Researcher: The surface our minibinder covers is a patchwork of helices, strands and loops on a putative bacterial pre-16S rRNA nuclease.

Target: MSYFVIEPKDYNLRFMRKTAKLEYYLGLDYGRSKVGLAVADSETKIAFAHKTIYNNKNFIETLRGIVKEEQIDRIIIGKLNYAGENKKAFEAEEIGETLEKELGIAVEYQEEMFSTKMAENNLKERGAKKIKKLDNQEAARIILQSWLDKSEK

Starting binder: SAEELRGKMRRLRRRMEDLRDRLPPRAPEARRLAEEMIDAAPHDPDEEDLERKGERVREIVKDDPQAFKEATGLVIDVAQYLEAREALEALQ

Computed backbone of the complex, before any changes:
């Protein structure tokens, strides 16, 4: 390393080309009709909204294609764990077990603290007329980013 | 495969553009430098010049932790783009 090189911790371009070995992550916002998808990697640890797909009979095969195309190593599914929301938590765990079995891919769950969907619903219940809608893929990005941030400690 | 590498390069470019757009609008020099890096990456760039630009973007936003993370992610994505491009060229 030359005297003129910036500190090794500065993520300089040449260093990163030689050292990065990436794992890829897929975040899921699993809904009844639509599933939001987000992608991230182990080095940047930044989540990006990816797409929204339909939760129909072709869902598993559609997801299998995306997992292959994006080279996904691990799926992260949002899970609501509020008292009285057991049905949603069960649905997330049920689909996670199915994906692990059908796709052969590791699955983890990210507990949603104050999910953006919950905050939007609370505002609607108070009579707010127009609330910015959170699309499914942005919800997936938030879920995946929360998981990434927690993994950093 | 060549198809997989081309797909990765397209995804990385979209990620880099997203990261550029996340940089604060009050730092137009940072956004301009990010755009220059993105535009240069497909065209066999001078890596020392890219490195200098990446360092400069990070320096401009160093006091904004979120922007600094995004600038760092941009440098990483550019590095990954160059690796994918080199790998694709080796297949030809």
């Amino acid at each position: 390393m030359s005297y003129f090189v910036i500190e090794p911790k500065d993520y300089n371009l040449r260093f990163m080309r030689k050292t990065a070995k990436l794992e890829y992550y897929l975040g899921l916002d699993y809904g009844r009709s639509k599933v939001g998808l987000a992608v991230a990697d182990s080095e940047t640890k930044i989540a990006f909204a990816h797409k929204t797909i339909y939760n129909n009979k072709n869902f598993i095969e559609t997801l299998r294609g995306i997992v292959k195309e994006e080279q996904i190593d691990r799926i992260i599914i949002g899970k609501l764990n509020y008292a009285g929301e057991n049905k949603k938590a069960f649905e997330a765990e049920e689909i996670g077990e199915t994906l692990e079995k059908e796709l052969g891919i590791a699955v983890e769950y990210q507990e949603e603290m104050f999910s953006t969907k919950m905050a939007e619903n609370n505002l609607k219940e108070r009579g707010a007329k127009k609330i910015k809608k959170l699309d499914n893929q942005e919800a997936a990005r938030i879920i995946l980013q929360s998981w990434l941030d927690k993994s950093e400690k | 495969s060549a198809e997989e590498l081309r797909g990765k390069m397209r995804r990385l470019r979209r990620r880099m553009e997203d990261l550029r757009d996340r940089l604060p609008p009050r730092a137009p020099e940072a956004r301009r430098l990010a755009e220059e890096m993105i535009d240069a990456a497909p065209h066999d760039p001078d890596e020392e010049d890219l490195e200098r630009k990446g360092e400069r973007v990070r320096e401009i936003v160093k006091d904004d932790p979120q922007a600094f993370k995004e600038a760092t992610g941009l440098v990483i994505d550019v590095a990954q783009y160059l690796e994918a491009r080199e790998a694709l060229e080796a297949l030809q």

Modeller: Binder helix 1 lies over the target's Asp41, Ile46 and Phe48, helix 3 meets its N-terminal region, and helix 4 spans both areas. Every structure and binding outcome here is computed, not measured.

Researcher: With that binder as the template, what does the first round, R15L with T72V, do?

Modeller: It is predicted to bind much more weakly, with no reliable pose. In the template, helix 1's Arg15 pairs with target Asp41, hydrogen-bonds to Thr44 and rests on Phe48, while helix 4's Thr72 touches target Tyr11. Leucine cannot make those polar bonds, though either mutation could contribute.

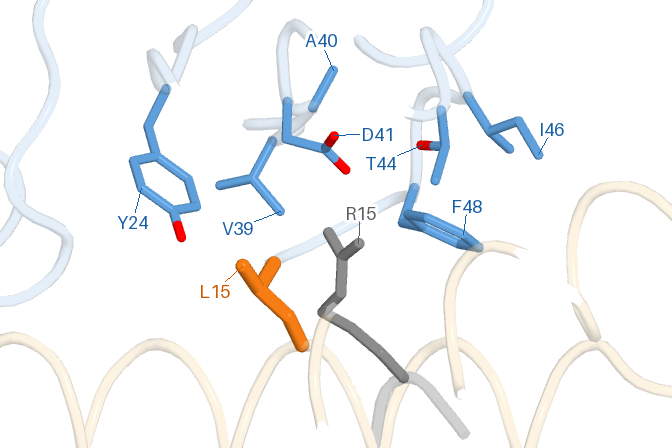
R15L near target Asp41, Thr44 and Phe48, with the old side chain gray, the new orange and target residues blue. Here and below, any dashes link polar atoms that lie close in one sampled model; the text goes by what most predictions agree on, which may be fewer bonds.

Researcher: And T72V with R11N, in helix 1?

Modeller: Predicted binding is weaker. Binder position 11 trades its salt bridge to target Glu70 for a hydrogen bond, while Val72 still touches target Tyr11. Valine allows a pose here, which suggests R15L was the larger problem before.

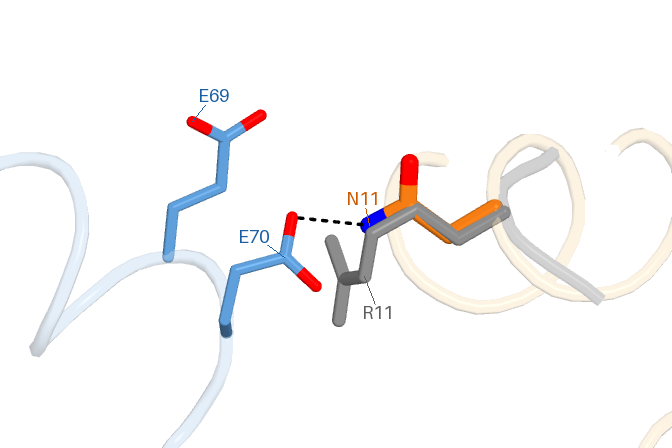
R11N near target Glu69 and Glu70.

Researcher: What about E83Q, in helix 4?

Modeller: The prediction is essentially unchanged, so the template stays. A salt bridge with target Arg17 becomes a hydrogen bond to its backbone, so this charge looks dispensable. Binder Leu82 also loses its backbone bond to Arg17, without evident cost.

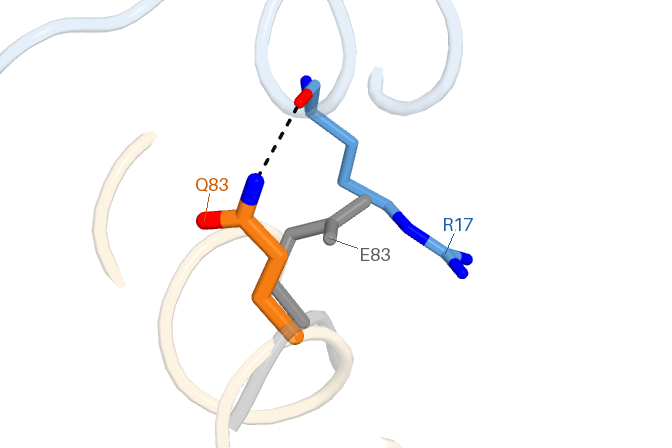
E83Q near target Arg17.

Researcher: E47D, in helix 3?

Modeller: It is predicted to bind about as tightly and is not kept. Aspartate is shorter but still forms the salt bridge with target Arg17.

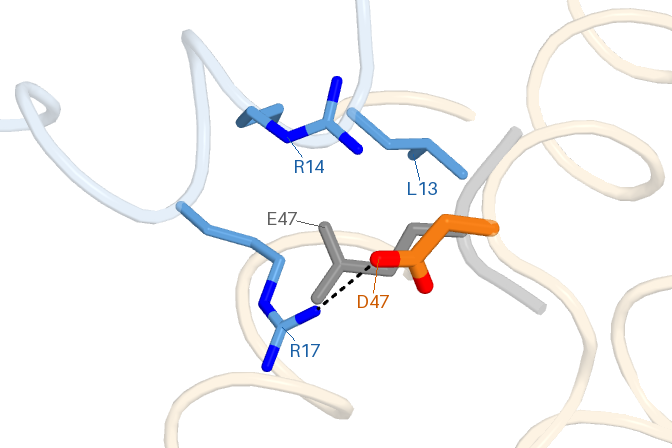
E47D near target Leu13, Arg14 and Arg17.

Researcher: How does R22Y fare, in helix 1?

Modeller: Much weaker binding is predicted, and no dependable pose emerges. Binder Arg22 donates a hydrogen bond to the backbone of target Ala47. Despite the like charge of target Arg141 nearby, arginine seems to suit this site, perhaps through its reach and bonding geometry.

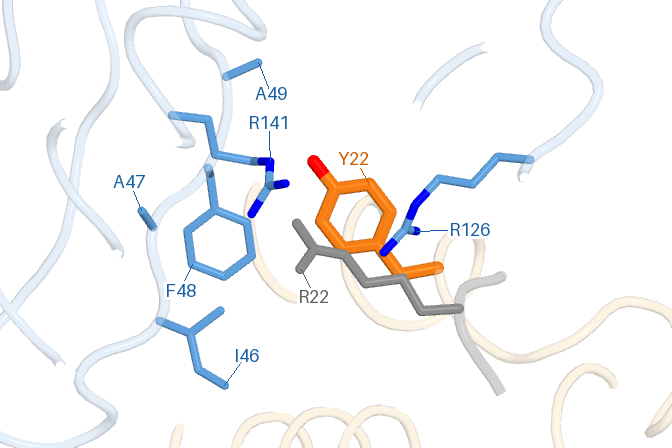
R22Y near target Ala47, Phe48 and Arg141.

Researcher: Next, E51I in helix 3 with V75A in helix 4?

Modeller: Predicted binding stays about level, and neither is adopted. Binder position 51 moves from target Asn12 to Leu13, and position 75 gives up its faint contact with target Tyr11 and Leu13. Binder Glu83's salt bridge also goes, again with no net cost.

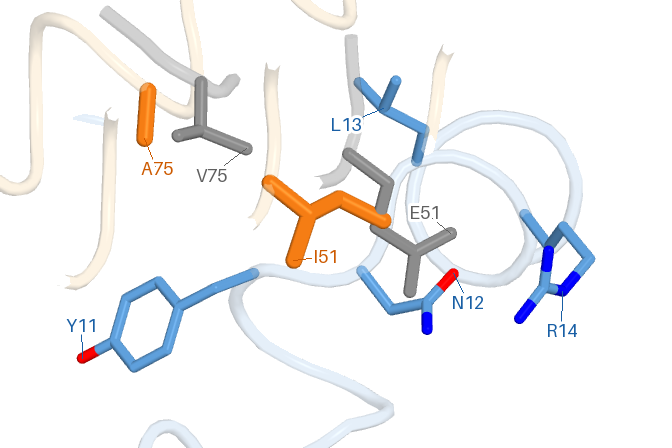
E51I and V75A near target Tyr11, Asn12 and Leu13.

Researcher: What happens with R22K and E47Q?

Modeller: This variant is predicted to bind far more weakly, and its placement is uncertain. Lysine keeps the charge but lacks the guanidinium group for bonding to target Ala47, and glutamine cannot form a salt bridge with target Arg17. Either could be responsible.

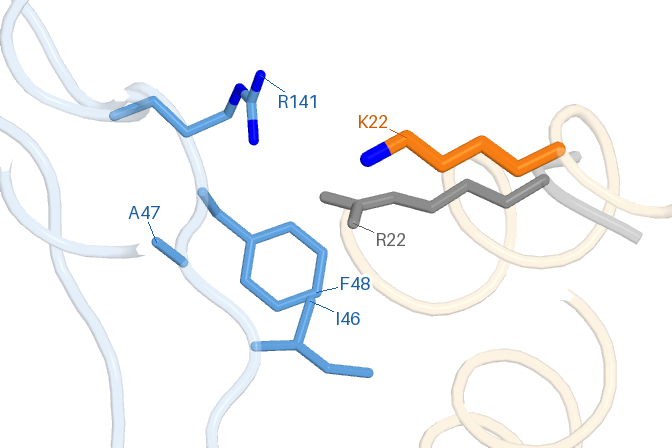
R22K near target Ala47, Phe48 and Arg141.

Researcher: R58Y in helix 3, with I76L in helix 4?

Modeller: The pair is predicted to bind more weakly. Binder position 58, previously marginal, now packs against target Pro8 and Tyr11 and bonds to the latter's backbone. Leu76 keeps target Met16, Glu43 and Thr44 but leaves Tyr11, and binder Arg15 loses its bond to Thr44. With gains as well as losses, the contacts offer no clear explanation.

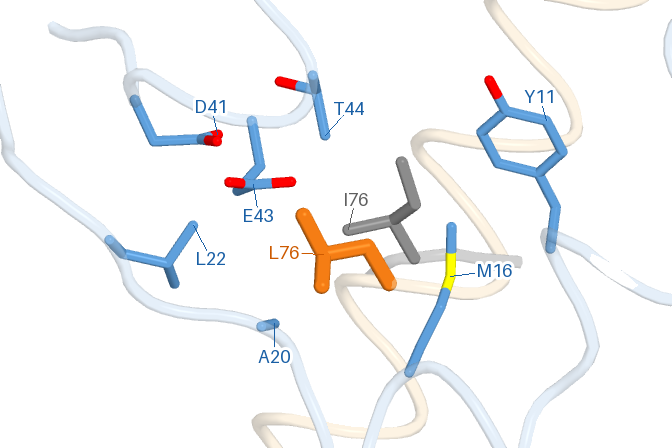
I76L near target Tyr11, Met16, Glu43 and Thr44.

Researcher: And K8Y in helix 1, with E51Q?

Modeller: The prediction is for much weaker binding, without a trustworthy pose. In the template, Lys8 only grazes target Tyr24, and Glu51 lies against target Asn12. Such modest contacts don't account for the drop.

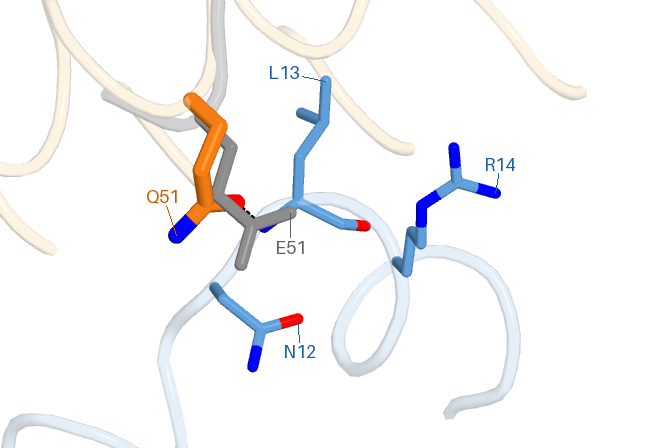
E51Q near target Asn12, Leu13 and Arg14.

Researcher: What of R22H with E55F, in helix 3?

Modeller: It is predicted to bind far more weakly. His22 rests on target Ile46 and Phe48 without the Ala47 bond, and Phe55 finds no lasting partner where glutamate brushed target Ile6. Binder Arg15 and Lys69 lose contacts too. The result fits a need for arginine at 22, although only R22Y tests that alone.

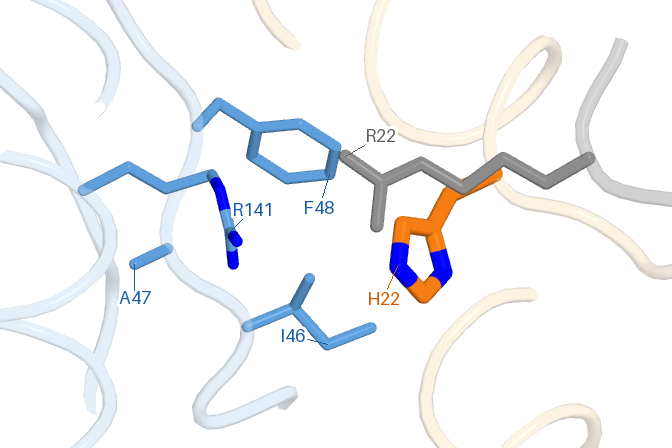
R22H near target Ile46, Ala47 and Phe48.

Researcher: K69R, in helix 4?

Modeller: Binding is predicted to weaken. Lysine bonds to the backbone of target Lys45 and pairs with both Asp149 and Glu152. Arginine keeps Asp149 and the packing on Ile46, but loses Lys45 and Glu152. Its broader tip probably fits this site less well.

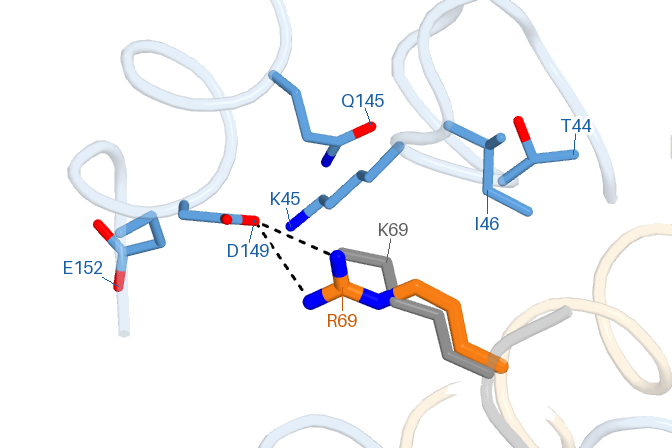
K69R near target Lys45, Ile46, Asp149 and Glu152.

Researcher: E51Q with Q80H, in helix 4?

Modeller: This pair is predicted to bind more tightly and becomes the template. Gln51 hydrogen-bonds to the backbone of target Tyr11. Position 80, formerly against target Leu22, now packs against and hydrogen-bonds to Glu43. The new polar bonds plausibly outweigh binder Leu50's lost contact with target Leu13, but neither mutation can be credited alone.

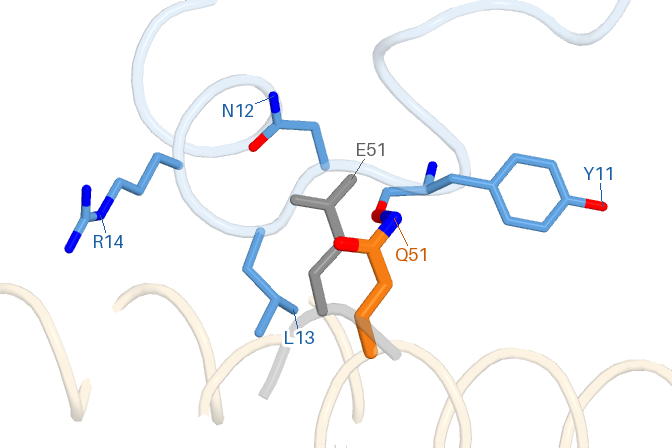
E51Q near target Tyr11, Asn12 and Leu13.

Researcher: On that template, what does E47L do?

Modeller: Predicted binding is much weaker, and the pose becomes unreliable. In this template, Glu47 pairs with target Arg14 instead of Arg17. Leucine offers neither arginine a countercharge. Since aspartate was tolerated earlier, negative charge appears to be what matters.

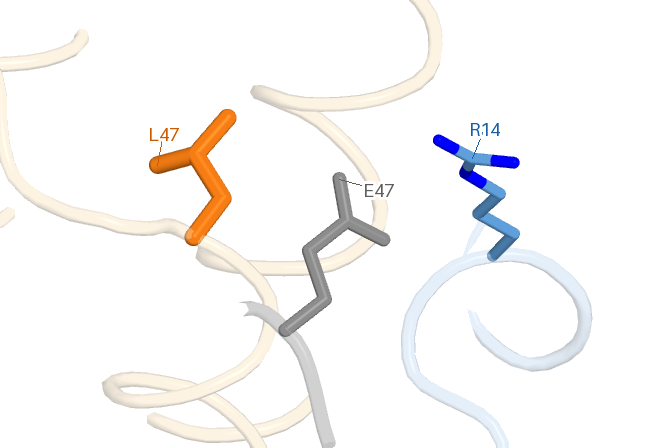
E47L near target Arg14, with the variant overlaid on the template's pose.

Researcher: And R11A with E47R?

Modeller: The binder is predicted to bind far more weakly, in a different pose. The salt bridges to target Glu70 and Arg14 both vanish, and neither new residue holds a stable contact. Arg47 may be repelled by the target's arginines, but the two effects cannot be separated.

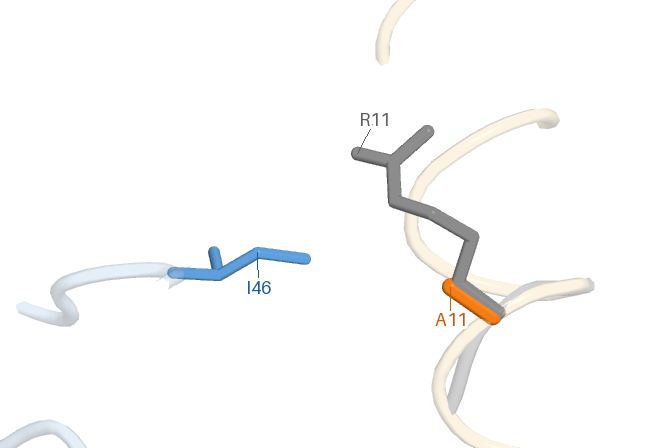
R11A and target Ile46, with the template overlaid on the variant's pose.

Researcher: What about D77Y, in helix 4?

Modeller: Tighter binding is predicted, and this becomes the template. Aspartate only skims target Thr44, and in the starting design it sits near the like-charged Asp41. Tyrosine hydrogen-bonds to both and packs against Thr44 and Phe48. A ring with a hydroxyl seems to suit this partly polar, partly aromatic patch, even though binder Arg15 gives up its Thr44 bond.

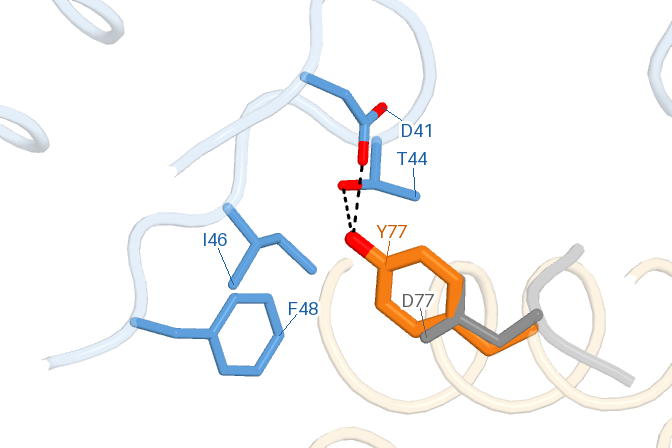
D77Y near target Asp41, Thr44 and Phe48.

Researcher: E70F, also in the binder's helix 4?

Modeller: It is predicted to bind about equally well, so the template stands. Phenylalanine packs against target Ile46, which glutamate hardly reaches, and binder Arg11 gains a bond to target Glu69's backbone. Binder Arg22 and Lys69 lose packing on target Phe48 and Lys45 respectively, perhaps cancelling the gain.

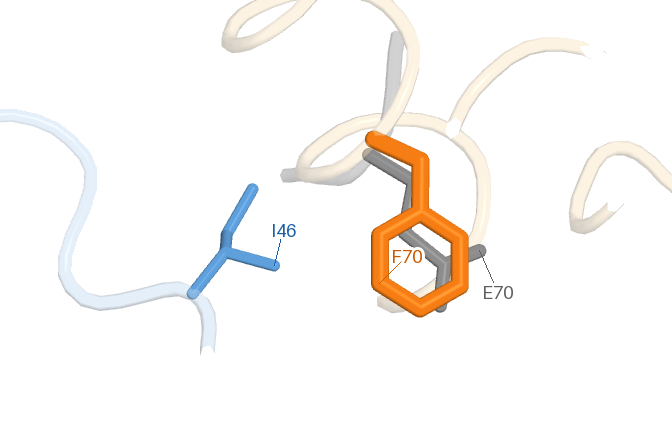
E70F near target Ile46.

Researcher: And Q51R with L74Q, in helix 4?

Modeller: Predicted binding is much the same, and neither is kept. Binder position 51 loses the contact it has with target Asn12 in this template, and position 74 has no consistent contact either way. The pose shifts and binder Glu83 leaves target Arg17, suggesting this edge tolerates some movement.

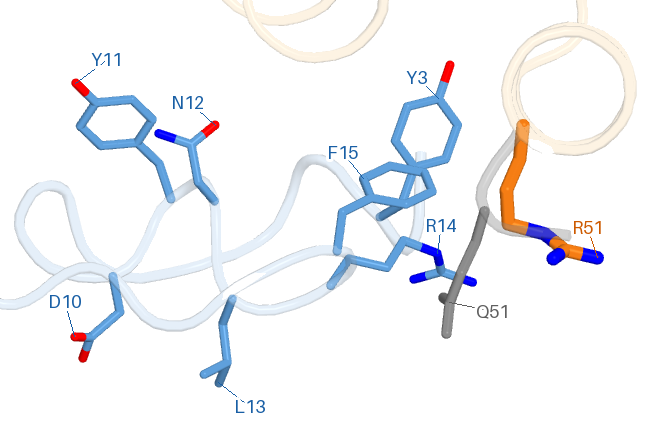
Q51R near target Tyr11, Asn12 and Arg14.

Researcher: Which design comes out best overall?

Modeller: The one carrying E51Q, D77Y and Q80H. It is predicted to bind much more tightly than the start, with a confidently modelled interface.

Final binder: SAEELRGKMRRLRRRMEDLRDRLPPRAPEARRLAEEMIDAAPHDPDEEDLQRKGERVREIVKDDPQAFKEATGLVIYVAHYLEAREALEALQ

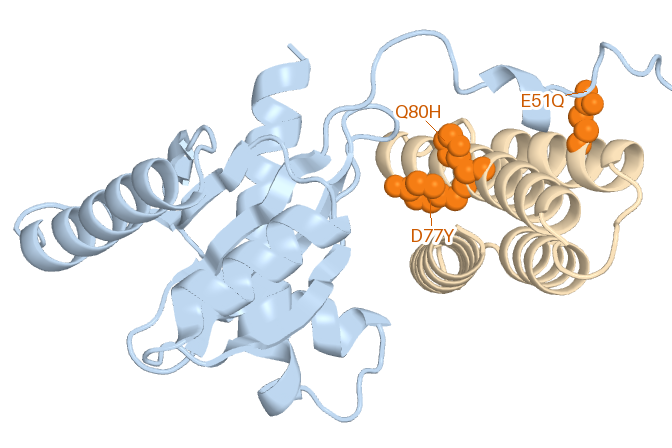
The whole final complex, with the target pale blue, the binder pale orange and side chains that differ from the start as orange spheres.

Researcher: So what does this target want from a binder?

Modeller: The predictions favor well-fitted polar groups around a hydrophobic patch, the target's Ile46 and Phe48, which binder Leu19 covers. Single mutations support binder Arg22 for the target's Ala47 backbone, Lys69 for its Lys45, Asp149 and Glu152, an acid at 47 for its Arg14 or Arg17, and Tyr77 for its Asp41, Thr44 and Phe48.

Paired mutations, less decisively, favor binder Arg15 facing target Asp41, Arg11 facing target Glu70, and Gln51 together with His80, which bonds to target Glu43. Binder positions 51, 70, 74, 75 and 83 look more forgiving.

The predictions argue against replacing the charged anchors with hydrophobic residues, or assuming that lysine and arginine are interchangeable. Extra packing alone need not improve predicted binding, and the clearest gain from a single mutation combines packing with hydrogen bonds.